The target is intestinal fatty acid-binding protein, a small β-barrel that carries fatty acids inside gut cells. The binder, an antibody Fv, sits against several of its strands, the neighbouring loops and the edge of a helix.

Target sequence: MAFDGTWKVDRNENYEKFMEKMGINVVKRKLGAHDNLKLTITQEGNKFTVKESSNFRNIDVVFELGVDFAYSLADGTELTGTWTMEGNKLVGKFKRVDNGKELIAVREISGNELIQTYTYEGVEAKRIFKKE

Starting design: VH: EVQLVESGAEVKKPGSSVKVSCKASGDSFSKYAYSWVRQAPGQGLEWMGGISLEYDYTNYAQKFQGRVTITADESTSTAYMELSSLRSEDTAVYYCARIQKLKDKDGFPHTEMDVWGQGTTVTVSS VL: QSALTQPASVSGSLGQSVTISCTGSSSKKGVESHKSWYQQHPGKAPNLMIYDTNRASGVSNRFSGSKSGNTASLTISGLQAEDEADYYCSSRQFFPTYVFGGGTKLTVL

Predicted structure:
């Protein structure tokens, strides 16, 4: 499947500003900017398994397209939301449990890169991964 | 090899403070992180807090927030834990542990407490 | 403090196998996938045995770790008298934050 594989973060765009908008303190923003994140993605039909590995935590995330689930960001921010496929893009629409504000995440493949785009309260950031 | 040697046993009165030291032998003290874990008599392990020297970042368990202070001195390769406002239930063995970066067989990163000090007995009695 | 549940005790006979379980709470969050195991003999510091499903350096292949969902298991095969100890599972939260299970006393019969 198009997202299948192991993807290592190569570069970030505007990620510290996004984390600041999310309310993440300066120490955790610096840690997050250099977390050496890897994603191992396996898709089976509508079910995704995403193994997230970094310097700071290791979690397995399992979701099904169109089905609500809960997710905790590394800083402890709790989200609820749903992933869907919109064309060739994986689109996540989430709300923060603590304030109800919307976080949009988009994953798309561009050549040998996985591009993860976050949008929160008017701030857009990208994390660009290369396939290993 | 790294060894962690902790300061000697202490007897303290309620309301006082204790500061336990943890001296690391070996190279690269500043590349690691260190945890403090305590164990009351007959009880389980309880994580208190930790310091990352690499990232200059310290965090504490909520239970100890406001009473515990964890610091390090790179020039002496020594980590410290200070616990204030001592009570009888703070009677325990206090361990320091080095947090090491490990990789599993698939190359995924982990951080684990791989080297432990011998423990420091702190007794709080009136 | 513990969000990790272990049995208080287990027992096994010399030469047999035992399994110790460690279950995280059912969560509205992503599943914490990596748990570690520590062995502690009376009067001694804990010793790292297993991280996720990997043996720590110098640990006998009689010790193995496995996982299924939010449950990790430590299996000790070919039980020996010196395996009698307390066993703790742990889980990393956000580095450098950890949590321990309540511990399991293993008795070798």
């Amino acid at each position: 499947m198009a997202f299948d594989g192991t993807w290592k973060v190569d570069r970030n765009e505007n990620y510290e500003k996004f984390m600041e908008k999310m309310g993440i303190n300066v120490v955790k923003r610096k840690l997050g900017a250099h977390d050496n994140l890897k994603l191992t993605i396996t898709q089976e039909g509508n079910k995704f398994t995403v193994k997230e590995s970094s310097n700071f935590r290791n979690i397995d995330v399992v979701f099904e397209l169109g089905v609500d689930f809960a997710y905790s960001l590394a800083d402890g921010t709790e989200l609820t939301g749903t992933w869907t496929m919109e064309g060739n893009k994986l689109v996540g629409k989430f709300k923060r449990v603590d304030n109800g504000k919307e976080l949009i995440a988009v994953r798309e493949i561009s050549g040998n890169e996985l591009i993860q785009t976050y949008t929160y309260e008017g701030v857009e950031a990208k994390r660009i991964f290369k396939k290993e | 090899e790294v060894q962690l040697v902790e300061s000697g046993a202490e007897v303290k009165k309620p309301g006082s403070s204790v500061k336990v030291s943890c001296k690391a032998s070996g190279d690269s003290f500043s590349k690691y992180a260190y945890s403090w874990v305590r164990q009351a008599p007959g009880q389980g392990l309880e994580w208190m807090g930790g310091i990352s020297l690499e990232y200059d970042y310290t965090n504490y368990a909520q239970k100890f927030q406001g009473r515990v202070t964890i610091t390090a001195d790179e020039s002496t390769s020594t980590a410290y834990m200070e616990l204030s406002s001592l009570r009888s239930e703070d009677t325990a063995v206090y361990y320091c542990a080095r947090i090491q970066k490990l990789k599993d067989k698939d190359g995924f990163p982990h951080t684990e407490m791989d080297v432990w000090g011998q423990g420091t007995t702190v007794t709080v009695s009136s | 403090q513990s969000a990790l549940t272990q049995p208080a005790s287990v027992s096994g006979s010399l030469g047999q196998s035992v399994t110790i379980s460690c279950t995280g709470s059912s969560s509205k969050k992503g599943v914490e996938s990596h748990k570690s195991w520590y062995q502690q003999h009376p009067g001694k510091a804990p010793n790292l045995m297993i991280y996720d499903t990997n043996r720590a350096s110098g640990v006998s292949n009689r010790f193995s770790g496995s996982k299924s969902g939010n449950t990790a298991s430590l299996t000790i095969s070919g039980l020996q008298a010196e395996d009698e100890a307390d066993y703790y599972c742990s889980s990393r939260q956000f580095f450098p934050t950890y949590v321990f299970g309540g511990g399991t006393k293993l008795t070798v019969l």

All structures and changes in binding described here come from computation, not experiment. Binder residues carry H: for the heavy chain or L: for the light chain, and target residues have no prefix. Numbering runs sequentially along each chain.

## Variant 1: L:F94Y

In CDR-L3, L:F94 rests against the target's L31, F56 and A74. What happens when tyrosine adds a hydroxyl to the ring?

Result: Predicted affinity is lower, and the starting design stays. The tyrosine cannot be placed reliably, but a polar group may be unwelcome on this nonpolar patch.

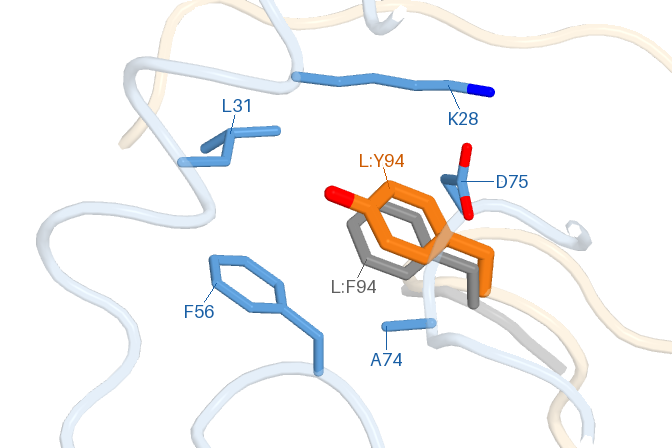
L:F94Y near L31, F56 and A74, with the old side chain gray, the new one orange and target residues blue. Each close-up shows one of several predicted models, with close polar atoms joined by dashes; the text follows the consensus of the predictions, so the two can differ.

## Variant 2: L:E32D

L:E32, in CDR-L1, only grazes N58 and I59. Does a shorter acid make a difference?

Result: Predicted binding is essentially unchanged, so glutamate stays. Aspartate brushes R57, N58 and I59, while neighbouring L:S33 loses its packing against D60.

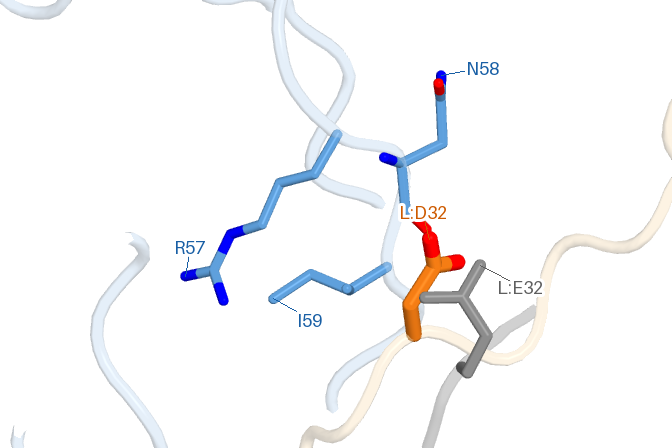
L:E32D beside R57, N58 and I59.

## Variant 3: L:F94I

How does isoleucine, nonpolar but branched, compare with the L:F94 ring against L31, F56 and A74?

Result: The variant is predicted to bind worse and is dropped. Its modelled position is uncertain. Together with the tyrosine result, this suggests the patch prefers a side chain that is both flat and nonpolar.

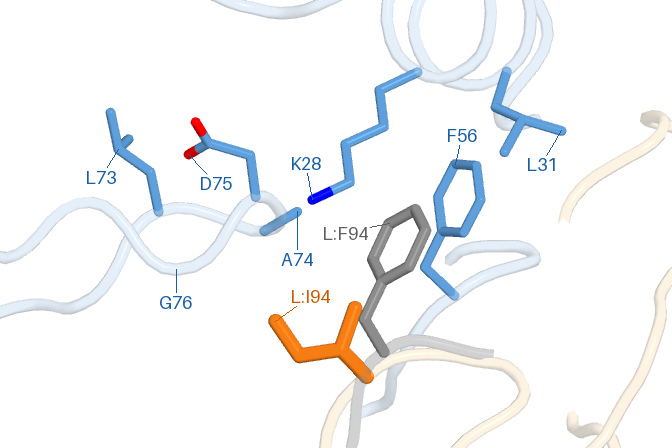
L:F94I with target residues including L31, F56 and A74.

## Variant 4: L:S33T

In CDR-L1, L:S33 hydrogen-bonds to the N58 backbone and touches I59 and D60. What does threonine's extra methyl do?

Result: Predicted affinity is about the same, and serine remains. Threonine keeps only the D60 contact. Elsewhere, H:H110 meets N58 and H:P109 leaves S54, so gains and losses may cancel.

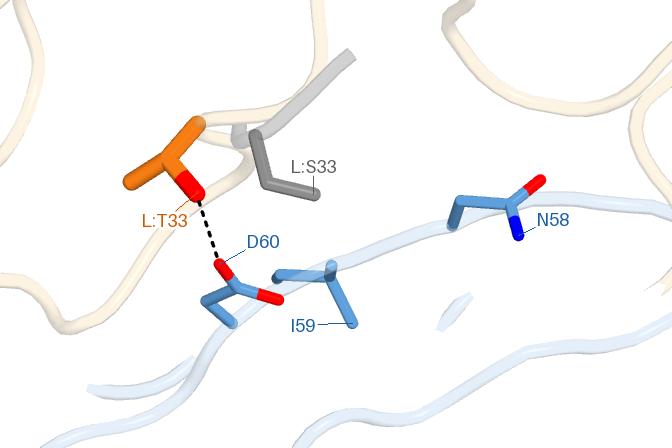
L:S33T next to N58, I59 and D60.

## Variant 5: L:V31T

L:V31, also in CDR-L1, forms a backbone-to-backbone hydrogen bond with D60. What if it becomes threonine, similar in shape but polar?

Result: Predicted binding hardly moves, and the start is still the best design so far. Threonine only skims I59 and D60, and L:S33 slips off I59. The lost contacts apparently contribute little here.

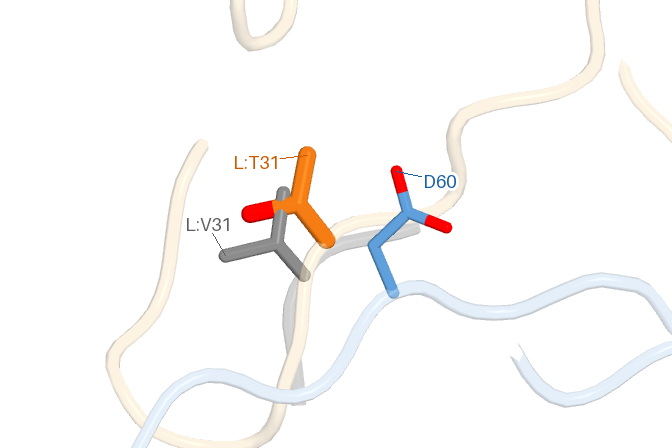
L:V31T alongside D60.

## Variant 6: H:F108H

In CDR-H3, H:F108 lies against S53. How does histidine, a smaller ring with polar nitrogens, fare there?

Result: Predicted affinity is much higher, making this the best design so far. Histidine hydrogen-bonds to T40 and S53 and nestles against K38, L39, K51 and S53. H:D104 and H:D106 gain salt bridges to K51, though H:P109 and L:S33 shed some packing. The ring probably suits the hydroxyls on these strands and helps seat the loop.

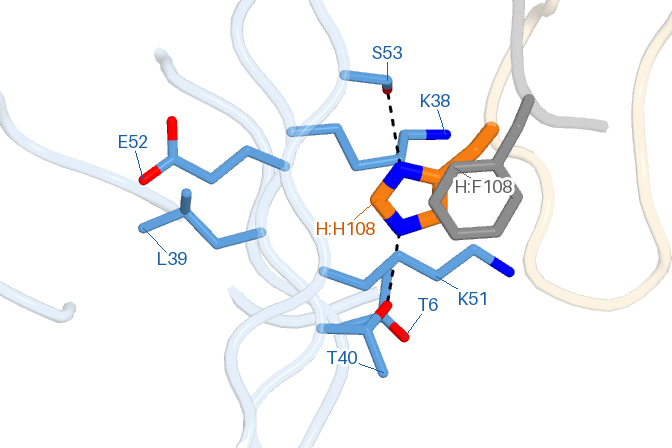
H:F108H among K38, L39, T40, K51 and S53.

## Variant 7: H:Y55N

H:Y55, in CDR-H2, touches the target's L31, N55 and F56 and hydrogen-bonds to N55. What follows from shrinking it to asparagine?

Result: The variant is predicted to bind about as well and is not kept. Only the L31 contact survives, and L:F95 loses its backbone bond to F56. The tyrosine seems to matter less than its contacts suggest.

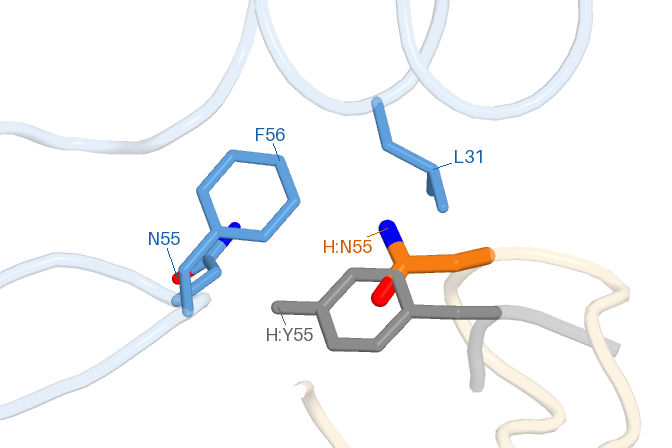
H:Y55N with the target's L31, N55 and F56.

## Variant 8: H:G107W

H:G107, in CDR-H3, hydrogen-bonds to K38 through its backbone. What does a tryptophan side chain bring?

Result: Predicted binding is sharply reduced, so glycine stays. The K38 bond persists, and H:D106 and H:P109 pick up contacts, but the salt bridges from H:D104 and H:D106 to K51 vanish. The loop may need glycine's small size or flexibility to position those acids.

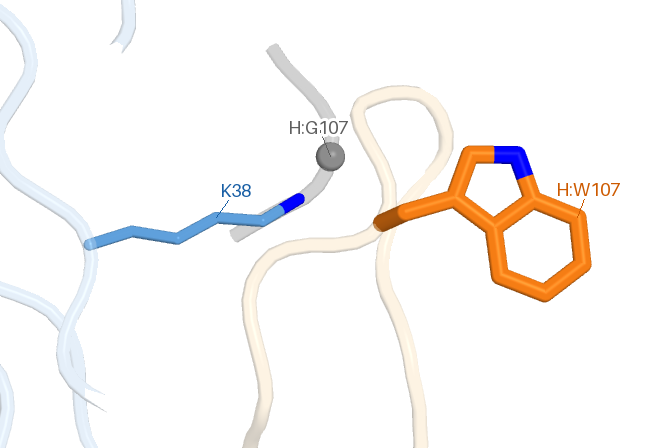
H:G107W beside K38.

## Variant 9: L:K28N

In CDR-L1, L:K28 leans on S72 and forms a salt bridge with E78. How does neutral asparagine compare?

Result: There is no clear change in predicted affinity, and lysine is retained. Asparagine hydrogen-bonds to S72, which may make up for the missing charge pair.

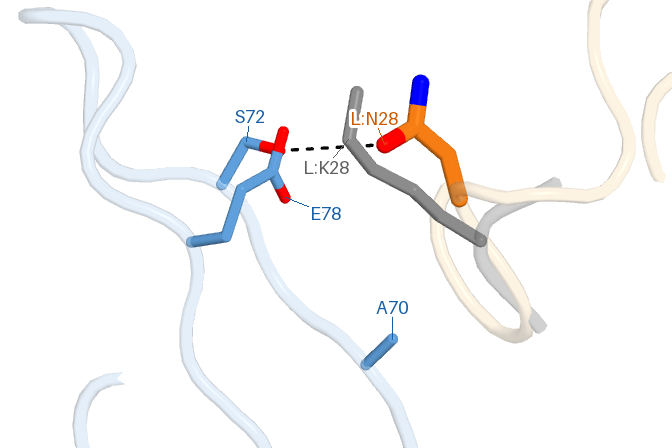
L:K28N near A70, S72 and E78.

## Variant 10: L:F95Y

L:F95, in CDR-L3, sits against F56, and their backbones share a hydrogen bond. Does an added hydroxyl matter here?

Result: Predicted binding is effectively unchanged, and the edit is set aside. Tyrosine preserves both interactions, so this position seems to have room for a hydroxyl, unlike L:F94 next door.

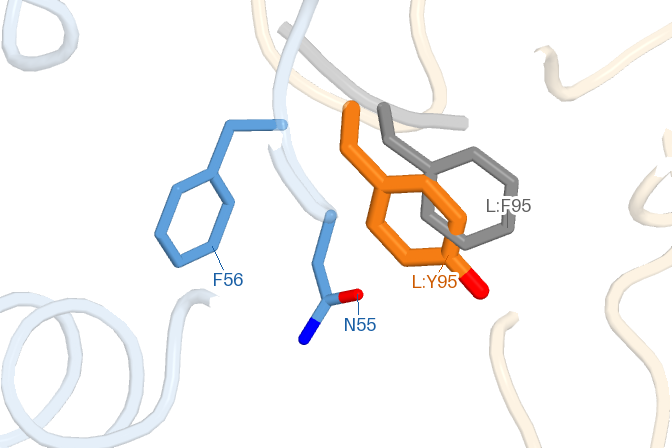
L:F95Y next to N55 and F56.

## Variant 11: H:H108Y

H:H108 contacts K38, L39, K51 and S53, with hydrogen bonds to T40 and S53. What about tyrosine, another ring that can hydrogen-bond?

Result: This is expected to be a much weaker binder, so histidine stays. Tyrosine still bonds to T40, but the S53 bond and L39 contact go, and H:Y55 lets go of the target's N55. The longer side chain probably cannot match histidine's geometry.

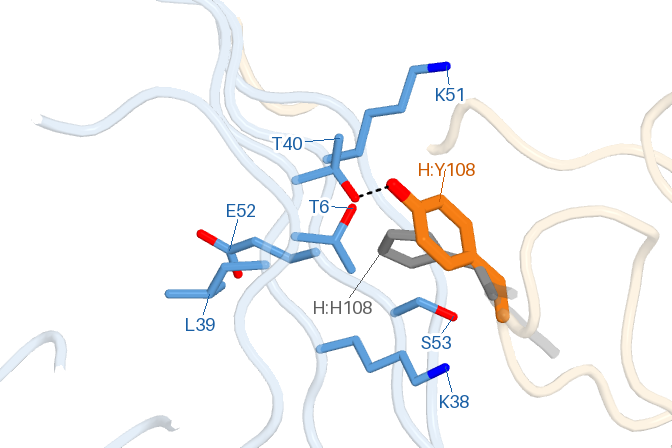
H:H108Y among K38, L39, T40, K51 and S53.

## Variant 12: L:S33Y

In the best design so far, L:S33 makes only glancing contact with N58 and I59. What happens with a much larger tyrosine?

Result: Predicted binding is improved, and the edit is carried forward with H:F108H. Tyrosine lies against R57 and I59 and hydrogen-bonds to R57. L:R92 gains a bond to the N55 backbone, while some contacts with F56 and V61 are lost. The ring likely spans a gap that serine and threonine are too short to fill.

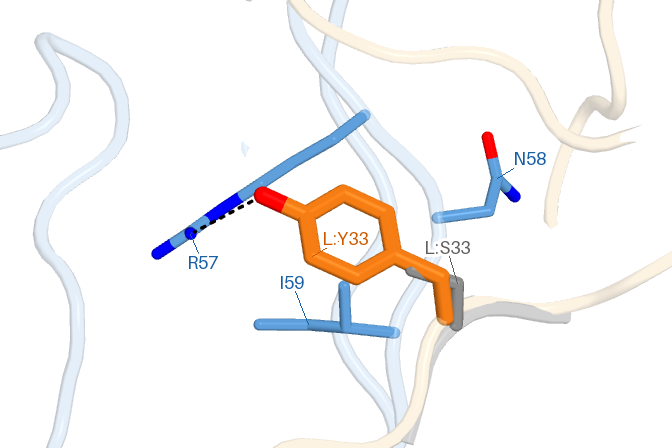
L:S33Y beside R57, N58 and I59.

## Variant 13: H:D106N

H:D106, in CDR-H3, forms a salt bridge with K51. What does asparagine do, with similar size but no charge?

Result: Predicted affinity is lower, and aspartate is kept. Asparagine merely brushes T6, K38, T40 and K51. Losing the charge is the likely cost, even though L:D52 now pairs with K51.

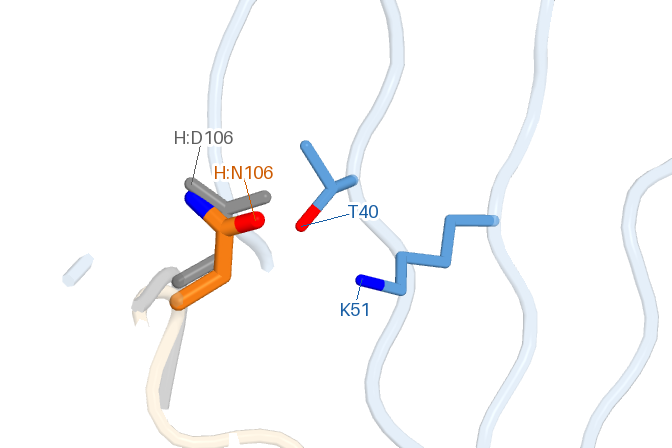
H:D106N near T40 and K51.

## Variant 14: H:H108F

H:H108 now touches K38, L39, T40, K51, E52 and S53, still hydrogen-bonding to T40 and S53. With L:Y33 present, how does the original phenylalanine compare?

Result: The variant is predicted to bind far worse and is discarded. Phenylalanine covers T6, K38, T40, K51 and S53 but makes neither hydrogen bond. Packing alone appears to be a poor substitute for those polar partners.

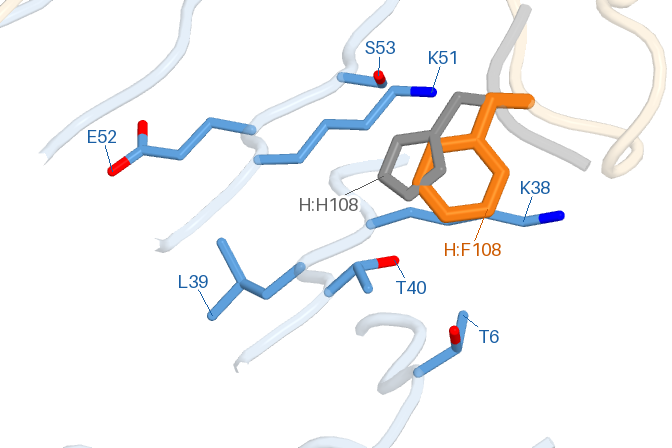
H:H108F with target residues including T6, K38, T40, K51 and S53.

## Variant 15: H:T111L

H:T111, in CDR-H3, has no lasting contact with the target. Does a larger, nonpolar leucine change anything?

Result: The variant is expected to be a stronger binder, and the edit is kept. Leucine only just reaches the target's N55, while H:D106 adds packing against K51. These contacts do not readily explain the gain, which may come from an effect on loop shape.

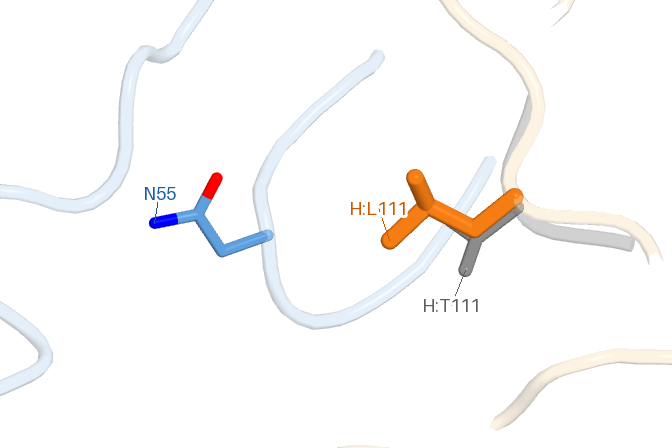
H:T111L near the target's N55.

## What the target wants

The best design overall combines H:F108H, L:S33Y and H:T111L, and its predicted affinity is far higher than the starting design's.

Final design: VH: EVQLVESGAEVKKPGSSVKVSCKASGDSFSKYAYSWVRQAPGQGLEWMGGISLEYDYTNYAQKFQGRVTITADESTSTAYMELSSLRSEDTAVYYCARIQKLKDKDGHPHLEMDVWGQGTTVTVSS VL: QSALTQPASVSGSLGQSVTISCTGSSSKKGVEYHKSWYQQHPGKAPNLMIYDTNRASGVSNRFSGSKSGNTASLTISGLQAEDEADYYCSSRQFFPTYVFGGGTKLTVL

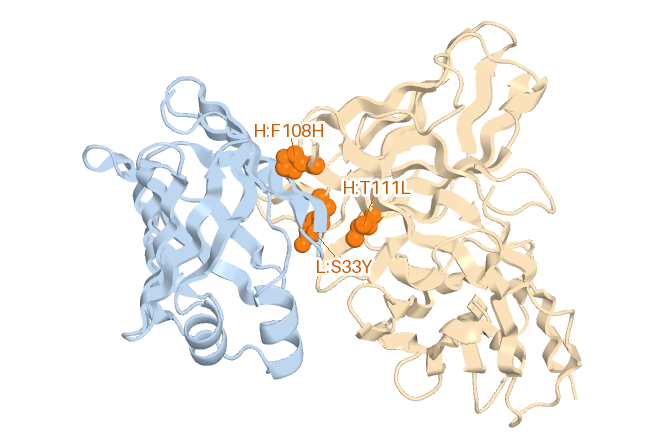
The final complex, with the target pale blue, the binder pale orange and the side chains that differ from the start as orange spheres.

Above all, the predictions favor a CDR-H3 that matches the polar surface around T40, K51 and S53. H:H108 supplies a compact ring that bonds to both hydroxyls, and H:D104 and H:D106 supply negative charge for K51, although only H:D106 is tested directly. Glycine suits H:107 and leucine suits H:111, perhaps through the shape they give the loop.

On the light chain, the predictions favor tyrosine at L:33 to reach R57 and I59, and phenylalanine at L:94 for the nonpolar patch around A74. L:H34 and L:R92 make modelled hydrogen bonds along the stretch from S54 to D60, but no variant tests them. The edits tried at H:55, L:28, L:31, L:32 and L:95 make little predicted difference.

The changes to avoid, by these predictions, are phenylalanine or tyrosine at H:108, tryptophan's bulk at H:107, loss of the charge at H:106, and a hydroxyl or a branched aliphatic side chain at L:94.